Mutating a minibinder against a bacterial four-helix bundle protein

The starting design is a 68-residue minibinder that rests its first two helices, and the loop after each, against a bacterial four-helix bundle protein. All structures here are predicted, and each verdict on binding is computed from them rather than measured.

Target sequence: MAPDSSDYSYKRLIAWQKADILALEIYKATRMFPKHELYGITSQIRRSALSVVLNIIEGYARQNKNEFRQFLRIAYGSLVETEYLLYFAKEQTYLTEVEYVKLEGLKKECGQVLWKLLKSQNV

Starting design: DREEALREIFKDVYRRYAPYLPREELKPSAREFVRALGPSRGSFSDRFVAELTDELLRIAEAVRRRRQ

Co-folded model of the target and the binder:
């Protein structure tokens, strides 16, 4: 359903819901990262995860199919960056195996839904 | 107007995430939030960006004070 631009309309998008959960869990997990990474990987992964969320919202708010598709492509690129940074954080031992598996699962779910939404914008 | 509506939405999104951050990370996170908007094309006026940044910094400060 495409509601009439109320503040709640983008919240019905499953892609947004999955991106929001992923970003929230990344914010939580990165609290335990070493302080020397605050402006390194911590900042980078928070930014990339948040970018997924914000681009879905902005694309939806433009109420134009071509612009929405463009923003969804940007969001998907940010999700791929997030995937790499999760792997990198695991390799640095900043994430436990349990944390990594959980976050990768959330990323995978978000990616599947986001890709489906992106493909649905082709007429 | 679109920028006005988005400004309020972005503030609400930031309010959702900010409480999960340690105190020393709140101010930087407000700036990083605005930088997460960077890939947007044809994007926001300089006024919008400045106003949003100021609002997020104020939200960050409010969260920081509540954590004392």
């Amino acid at each position: 359903m495409a509601p009439d631009s109320s503040d709640y309309s983008y919240k019905r998008l499953i892609a947004w819901q999955k991106a929001d959960i992923l970003a929230l869990e990344i914010y939580k997990a990165t609290r335990m990262f070493p302080k020397h990474e605050l402006y390194g990987i911590t900042s980078q992964i928070r930014r990339s995860a948040l970018s997924v969320v914000l681009n879905i919202i902005e694309g939806y708010a433009r109420q134009n199919k071509n612009e929405f598709r463009q923003f969804l492509r940007i969001a998907y690129g940010s999700l791929v960056e997030t995937e790499y940074l999760l792997y990198f954080a695991k390799e640095q031992t900043y994430l436990t195996e349990v944390e990594y598996v959980k976050l990768e699962g959330l990323k995978k779910e978000c990616g599947q839904v986001l890709w489906k939404l992106l493909k649905s914008q082709n007429v | 107007d679109r920028e006005e509506a988005l400004r309020e939405i972005f503030k609400d999104v930031y309010r959702r995430y900010a409480p999960y951050l340690p105190r020393e990370e709140l101010k930087p996170s407000a700036r990083e939030f605005v930088r997460a908007l960077g890939p947007s094309r044809g994007s926001f006026s300089d006024r919008f960006v400045a106003e949003l940044t100021d609002e997020l910094l104020r939200i960050a400060e409010a969260v920081r004070r509540r954590r004392q």

On binder helix 1, Arg16 and Tyr17 meet the target around Asp20. Binder Phe10, together with Phe33, Ala36 and Leu37 from helix 2, covers a hydrophobic patch at target Leu50 and Leu54. The early part of helix 2 makes polar contacts with target Ser43 and Arg46, and the loop after that helix reaches target Glu58, Phe71 and Ile74. Each round mutates the baseline, the best design so far.

Round 1 makes R16L and Y17G in helix 1. Binder Arg16 forms a salt bridge with target Asp20, while Tyr17 hydrogen-bonds to the same aspartate and lies against target Ala23, Leu24, Tyr27 and Leu50. The variant scores far below the baseline and is dropped. It cannot be placed reliably on the target, probably because both polar links to Asp20 are gone and glycine leaves the ring's space empty.

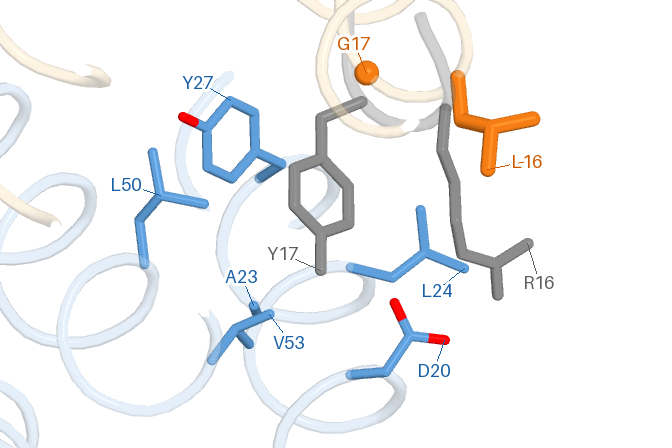
R16L and Y17G are laid onto the baseline pose near target Asp20, Leu24, Tyr27 and Leu50, with old side chains gray, new ones orange and target residues blue. In every panel, a dashed line is a polar contact in that particular model; the description keeps to bonds found in a majority of the models.

Round 2 pairs F10K with R16N, again in helix 1. Binder Phe10 rests on target Leu54, and Arg16 pairs with target Asp20. The combination is predicted to be very harmful. No dependable pose emerges. A charge on the hydrophobic patch and a lost salt bridge could each be responsible.

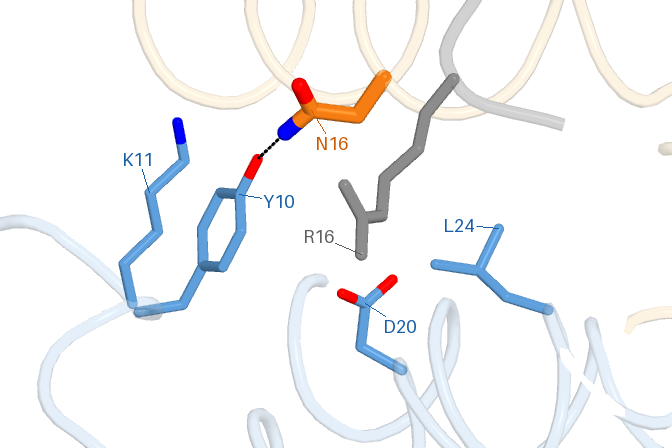
R16N is shown with target Tyr10, Lys11, Asp20 and Leu24.

Round 3 tries Y17F and A36Y. Binder Tyr17 offers its hydrogen bond to target Asp20, and Ala36 in helix 2 sits against target Leu50. This design falls far below the baseline, with its placement uncertain. Phenylalanine keeps the ring but lacks the hydroxyl, while tyrosine may be too large for the alanine's space; the effects cannot be separated.

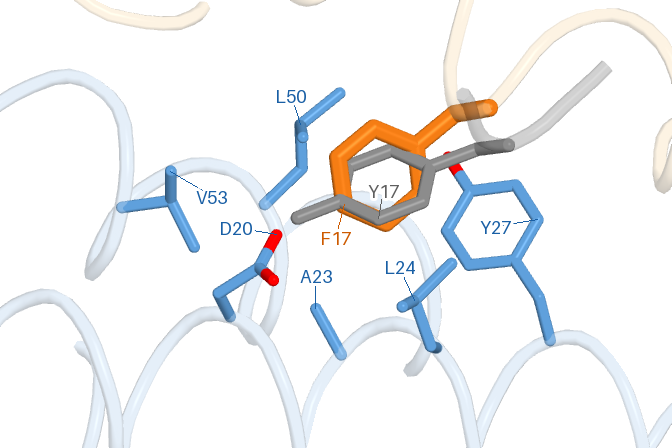
Y17F appears among target Asp20, Ala23, Leu24, Tyr27 and Leu50.

Round 4 introduces R16Q and A36I, at the binder positions facing target Asp20 and Leu50, respectively. The predicted harm is large, and the model settles on no trustworthy complex. Glutamine cannot supply arginine's charge, and branched isoleucine may crowd a spot where the helices approach closely.

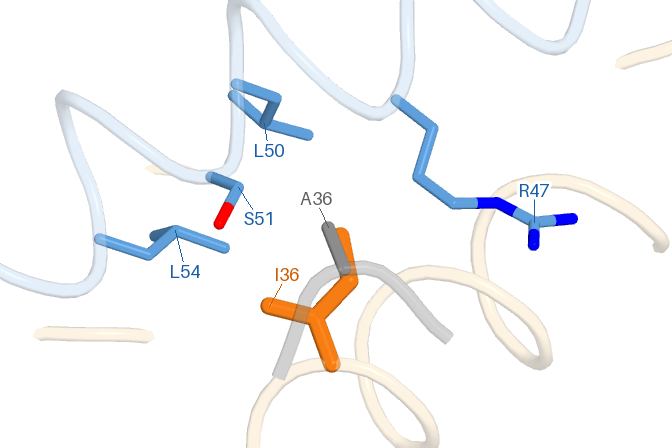
A36I is drawn beside target Arg47, Leu50, Ser51 and Leu54.

Round 5 combines I9L and L37A. Binder Ile9 in helix 1 touches target Tyr10 and Ile57, and Leu37 in helix 2 touches target Leu54. The result scores far below the baseline, and its contacts are too uncertain to read. Both positions stay nonpolar, which suggests that shape or size matters for at least one of them.

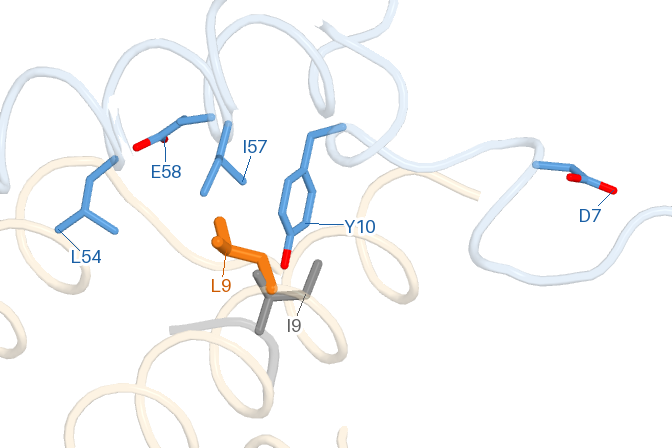
I9L is shown near target Tyr10, Leu54 and Ile57.

Round 6 makes R16L, E25D and P28R. Binder Arg16 and Glu25 form salt bridges with target Asp20 and Arg46, respectively, and Pro28 in helix 2 leans on target Tyr39. Together the mutations are predicted to be very harmful, leaving the starting design as the baseline. There is no reliable pose. Every variant replacing Arg16 has fared this way, which points to its salt bridge, although it is never changed alone.

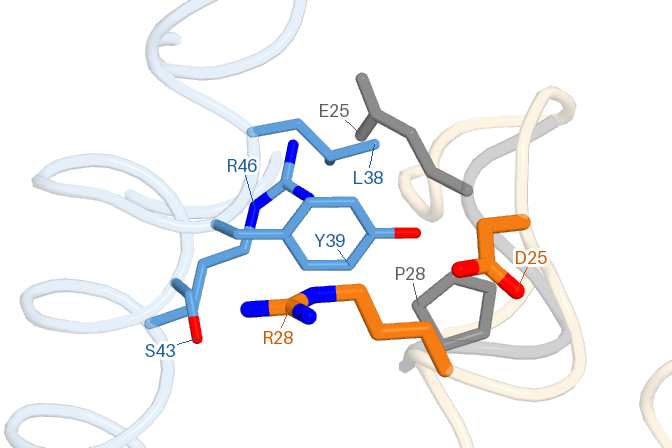
E25D and P28R are laid onto the baseline pose beside target Leu38, Tyr39, Ser43 and Arg46.

Round 7 brings A5R and L6Q to the start of helix 1. Binder Ala5 has no consistent contact, and Leu6 rests on target Ala61. The variant scores above the baseline, and both mutations are carried forward. Arg5 hydrogen-bonds to target Ser5 and Gln6 to target Glu58, while binder Ile9 and Asp12 gain contact with target Tyr8. Long polar side chains seem to suit this polar edge of the site, though either mutation could supply the gain.

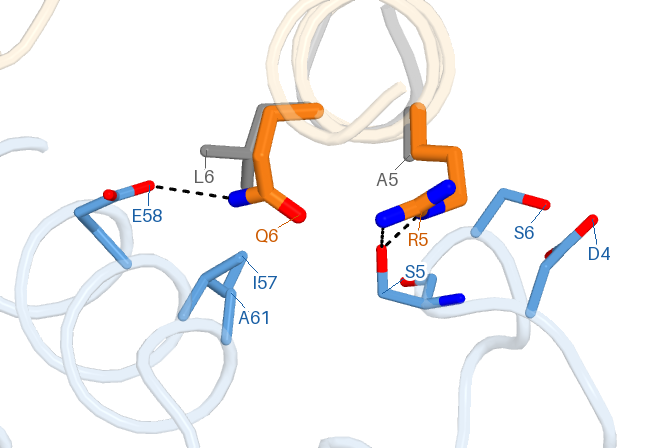
A5R and L6Q are shown with target Asp4, Ser5, Glu58 and Ala61.

Round 8 tests Q6F, P22V and L37V. Binder Gln6 hydrogen-bonds to target Glu58, Pro22 in the first loop grazes target Arg31, and Leu37 covers target Leu54. The set is predicted to be strongly harmful and is discarded. Phe6 lies against target Glu58 and Ala61 without the hydrogen bond, Val22 stays marginal, and Val37 hardly reaches Leu54. The lost bond and thinner packing are likely causes, the latter consistent with round 5.

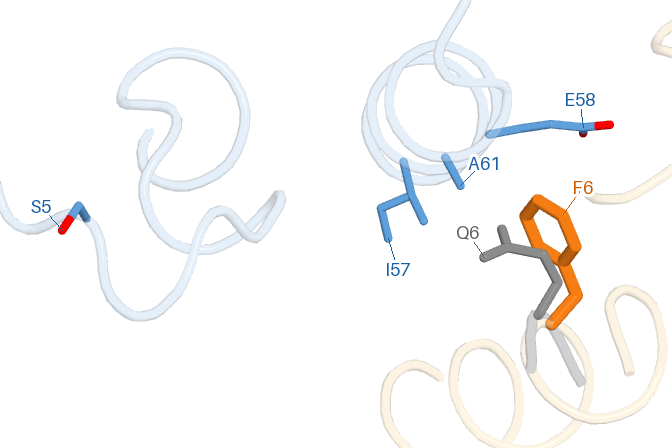
Q6F is drawn with target Ser5, Ile57, Glu58 and Ala61.

Round 9 makes Y20N and P28Q. Binder Tyr20 in the first loop lies on target Leu24 and Lys28, while Pro28 has no persistent contact in this baseline. The pair is predicted to be helpful, and the variant becomes the baseline. Asn20 keeps only the Lys28 contact, and Gln28 reaches target Tyr39. Farther away, binder Glu4 hydrogen-bonds to the backbone of target Met1, and binder Arg5 and Ile9 meet target Pro3. Glutamine may suit helix 2 better than proline, but its share of the gain is unknown.

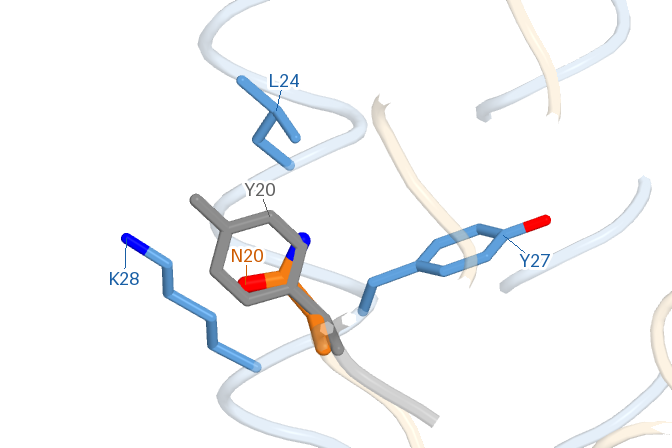
Y20N appears beside target Leu24, Tyr27 and Lys28.

Round 10 tries D12T and R35I. Binder Asp12 in helix 1 hydrogen-bonds to target Tyr8, and Arg35 in helix 2 just brushes target Arg47. The design scores below the baseline. Ile35 now packs against Arg47, but Thr12 loses Tyr8, and contacts from helix 1 to target Met1 and Pro3 fall away. Those losses plausibly outweigh the added packing.

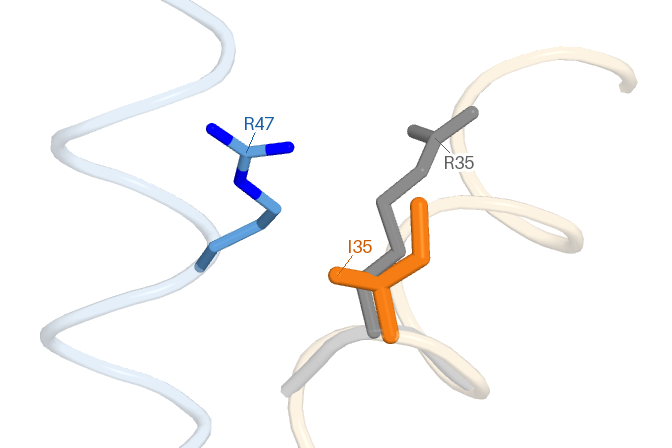
R35I is shown with target Arg47.

Round 11 pairs R2L with R35L. Binder Arg2 forms a salt bridge with target Glu58 while lying near the like-charged target Arg62, and binder Arg35 lightly touches target Arg47. The prediction is of large harm. Leu35 settles against Arg47, but Leu2 finds no lasting partner, and contacts with target Met1 and Pro3 are again lost. The salt bridge may be worth more than relief from the nearby repulsion.

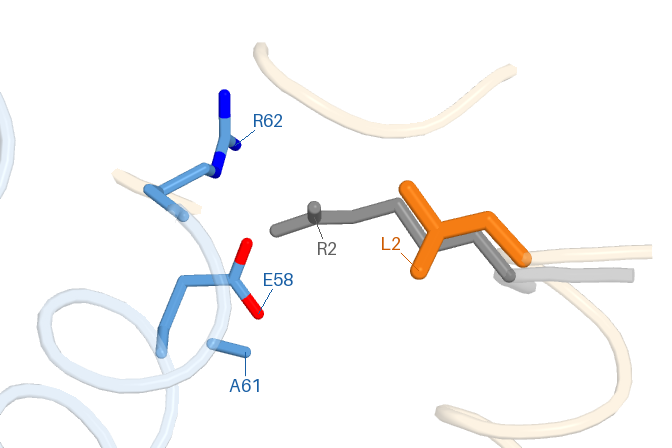
R2L is drawn near target Glu58, Ala61 and Arg62.

Round 12 introduces Y17P and L21M. Binder Tyr17 bonds to target Asp20 and fills the hydrophobic surface beside it, while Leu21 in the first loop touches target Tyr27 and Arg46. The variant lands far below the baseline, without a credible docked position. Proline removes both ring and hydroxyl and probably distorts helix 1, though methionine may contribute too.

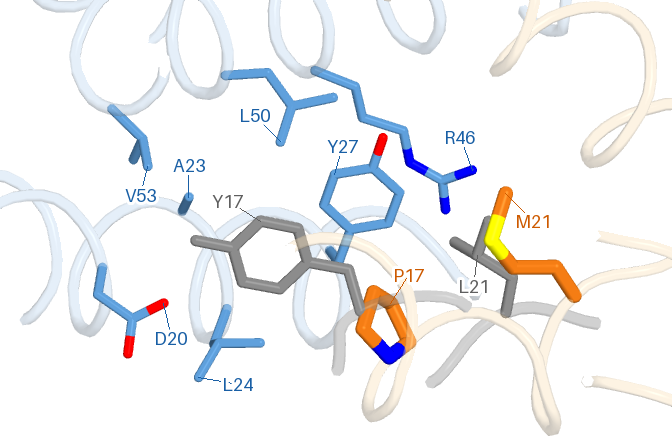
Y17P and L21M are shown among target Asp20, Leu24, Tyr27, Arg46 and Leu50.

Round 13 makes E32P, P39L and S40Q. Binder Glu32 in helix 2 hydrogen-bonds to target Ser43; in the following loop, Pro39 touches target Ile74 and Ser40 touches target Phe71. These mutations are predicted to be very harmful. Gln40 contacts both Phe71 and Ile74, but Leu39 only skims the surface, Pro32 loses Ser43, and binder Arg5 loses a salt bridge to target Asp7. A proline within the helix and a reshaped loop are both plausible causes.

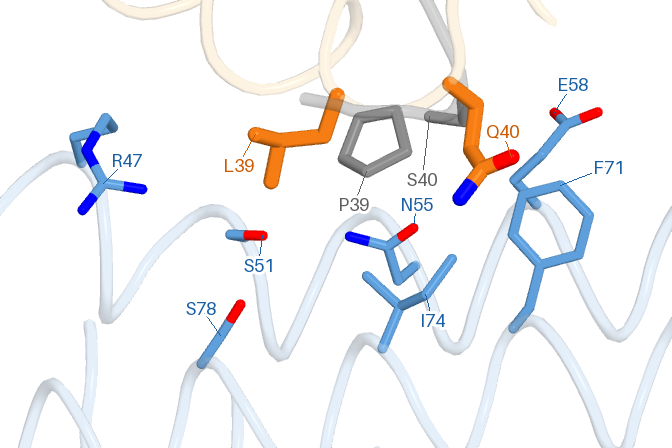
P39L and S40Q appear with target Asn55, Phe71, Ile74 and Ser78.

Round 14 combines R7K, E25Q and E32D. Binder Arg7 in helix 1 has no regular partner, Glu25 touches target Leu38 and pairs with target Arg46, and Glu32 bonds to target Ser43. The design scores above the baseline and replaces it. Lys7 remains out of contact, and Asp32 retains the serine bond. Gln25 keeps Leu38 and hydrogen-bonds to both Arg46 and the backbone of target Arg31. Elsewhere, binder Phe10 gains target Ile57, while binder Glu4 and Asn20 lose their contacts. An amide can donate as well as accept hydrogen bonds, which may explain the gain, but E25Q is not tested alone.

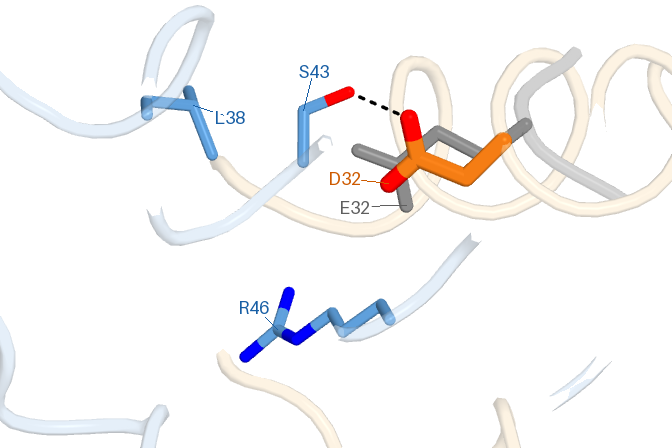
E32D is shown beside target Leu38, Ser43 and Arg46.

Round 15 tests F10Y and E24D. Binder Phe10 lies on target Leu54 and Ile57, and Glu24 in helix 2 grazes target Leu38. The pair is predicted to be harmful and is not kept. Binder Tyr10 keeps Leu54 and hydrogen-bonds to target Glu58 but leaves Ile57, while Asp24 forms a salt bridge with target Lys35. Binder Ser43 loses target Arg62 and Phe71. The new polar links apparently fail to repay the disturbed packing.

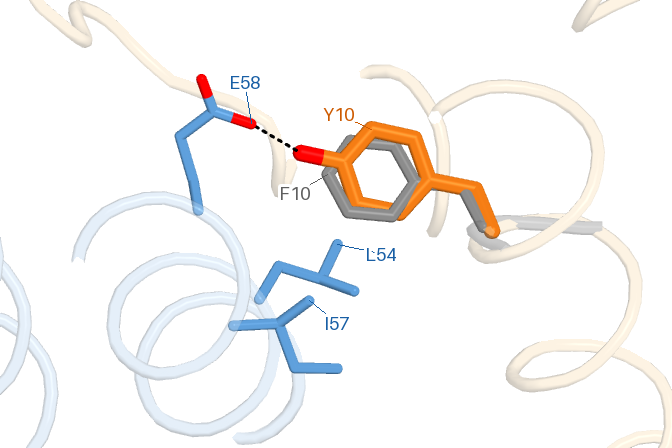
F10Y is drawn with target Leu54, Ile57 and Glu58.

Round 16 pairs F10Y with D12E. Binder Phe10 covers target Leu54 and Ile57, and Asp12 hydrogen-bonds to target Tyr8. The variant scores far below the baseline. The new tyrosine again trades Ile57 for target Glu58, and Glu12 touches Tyr8 without bonding to it. The salt bridge from binder Arg5 to target Asp7 also disappears. Both F10Y variants suggest that the hydroxyl is unwelcome, and the longer acid may add a penalty here.

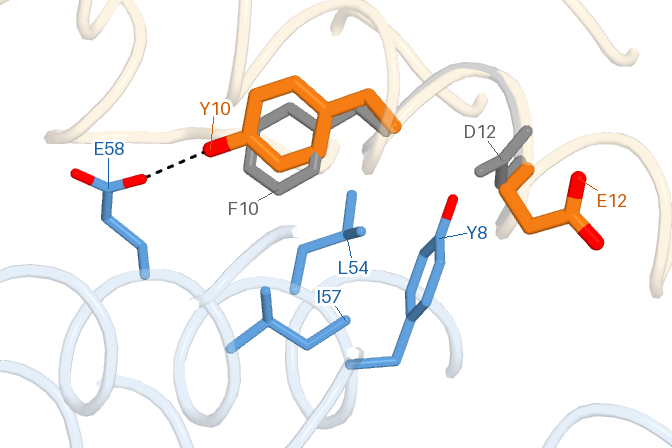
F10Y and D12E are shown with target Tyr8, Leu54, Ile57 and Glu58.

The best design is the one from round 14, carrying A5R, L6Q, R7K, Y20N, E25Q, P28Q and E32D. It scores far above the start, and its interface is predicted with confidence.

Final design: DREERQKEIFKDVYRRYAPNLPREQLKQSARDFVRALGPSRGSFSDRFVAELTDELLRIAEAVRRRRQ

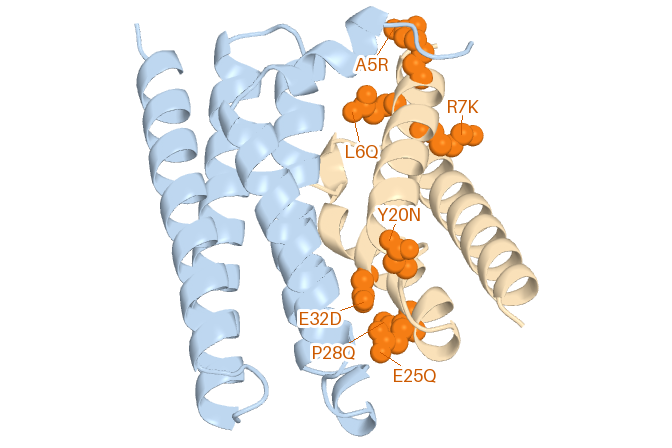
The whole final complex shows the target in pale blue and the binder in pale orange, with side chains that differ from the start as orange spheres.

The predictions favor a closely fitted hydrophobic center with polar contacts around it, though mutations always come in groups, so each positional preference is an inference. In the center, they favor binder Phe10, Phe33, Leu37 and a small Ala36 over target Leu50, Leu54 and Ile57, with binder Ile9 alongside. Target Asp20 appears best served by a positive charge at binder position 16 and a tyrosine at 17.

Around that center, the favored binder has Arg2 and Gln6 facing target Glu58, Arg5 facing target Asp7, and a short Asp12 bonding to target Tyr8. On helix 2, glutamines at 25 and 28 suit the region of target Leu38, Tyr39 and Arg46, and an acid at 32 suits target Ser43. The predictions argue against replacing binder Arg16 or Tyr17, adding polarity at 10, enlarging 36, shrinking 37, or putting proline at 17 or 32. They also give little reward to a new contact made at the expense of established ones.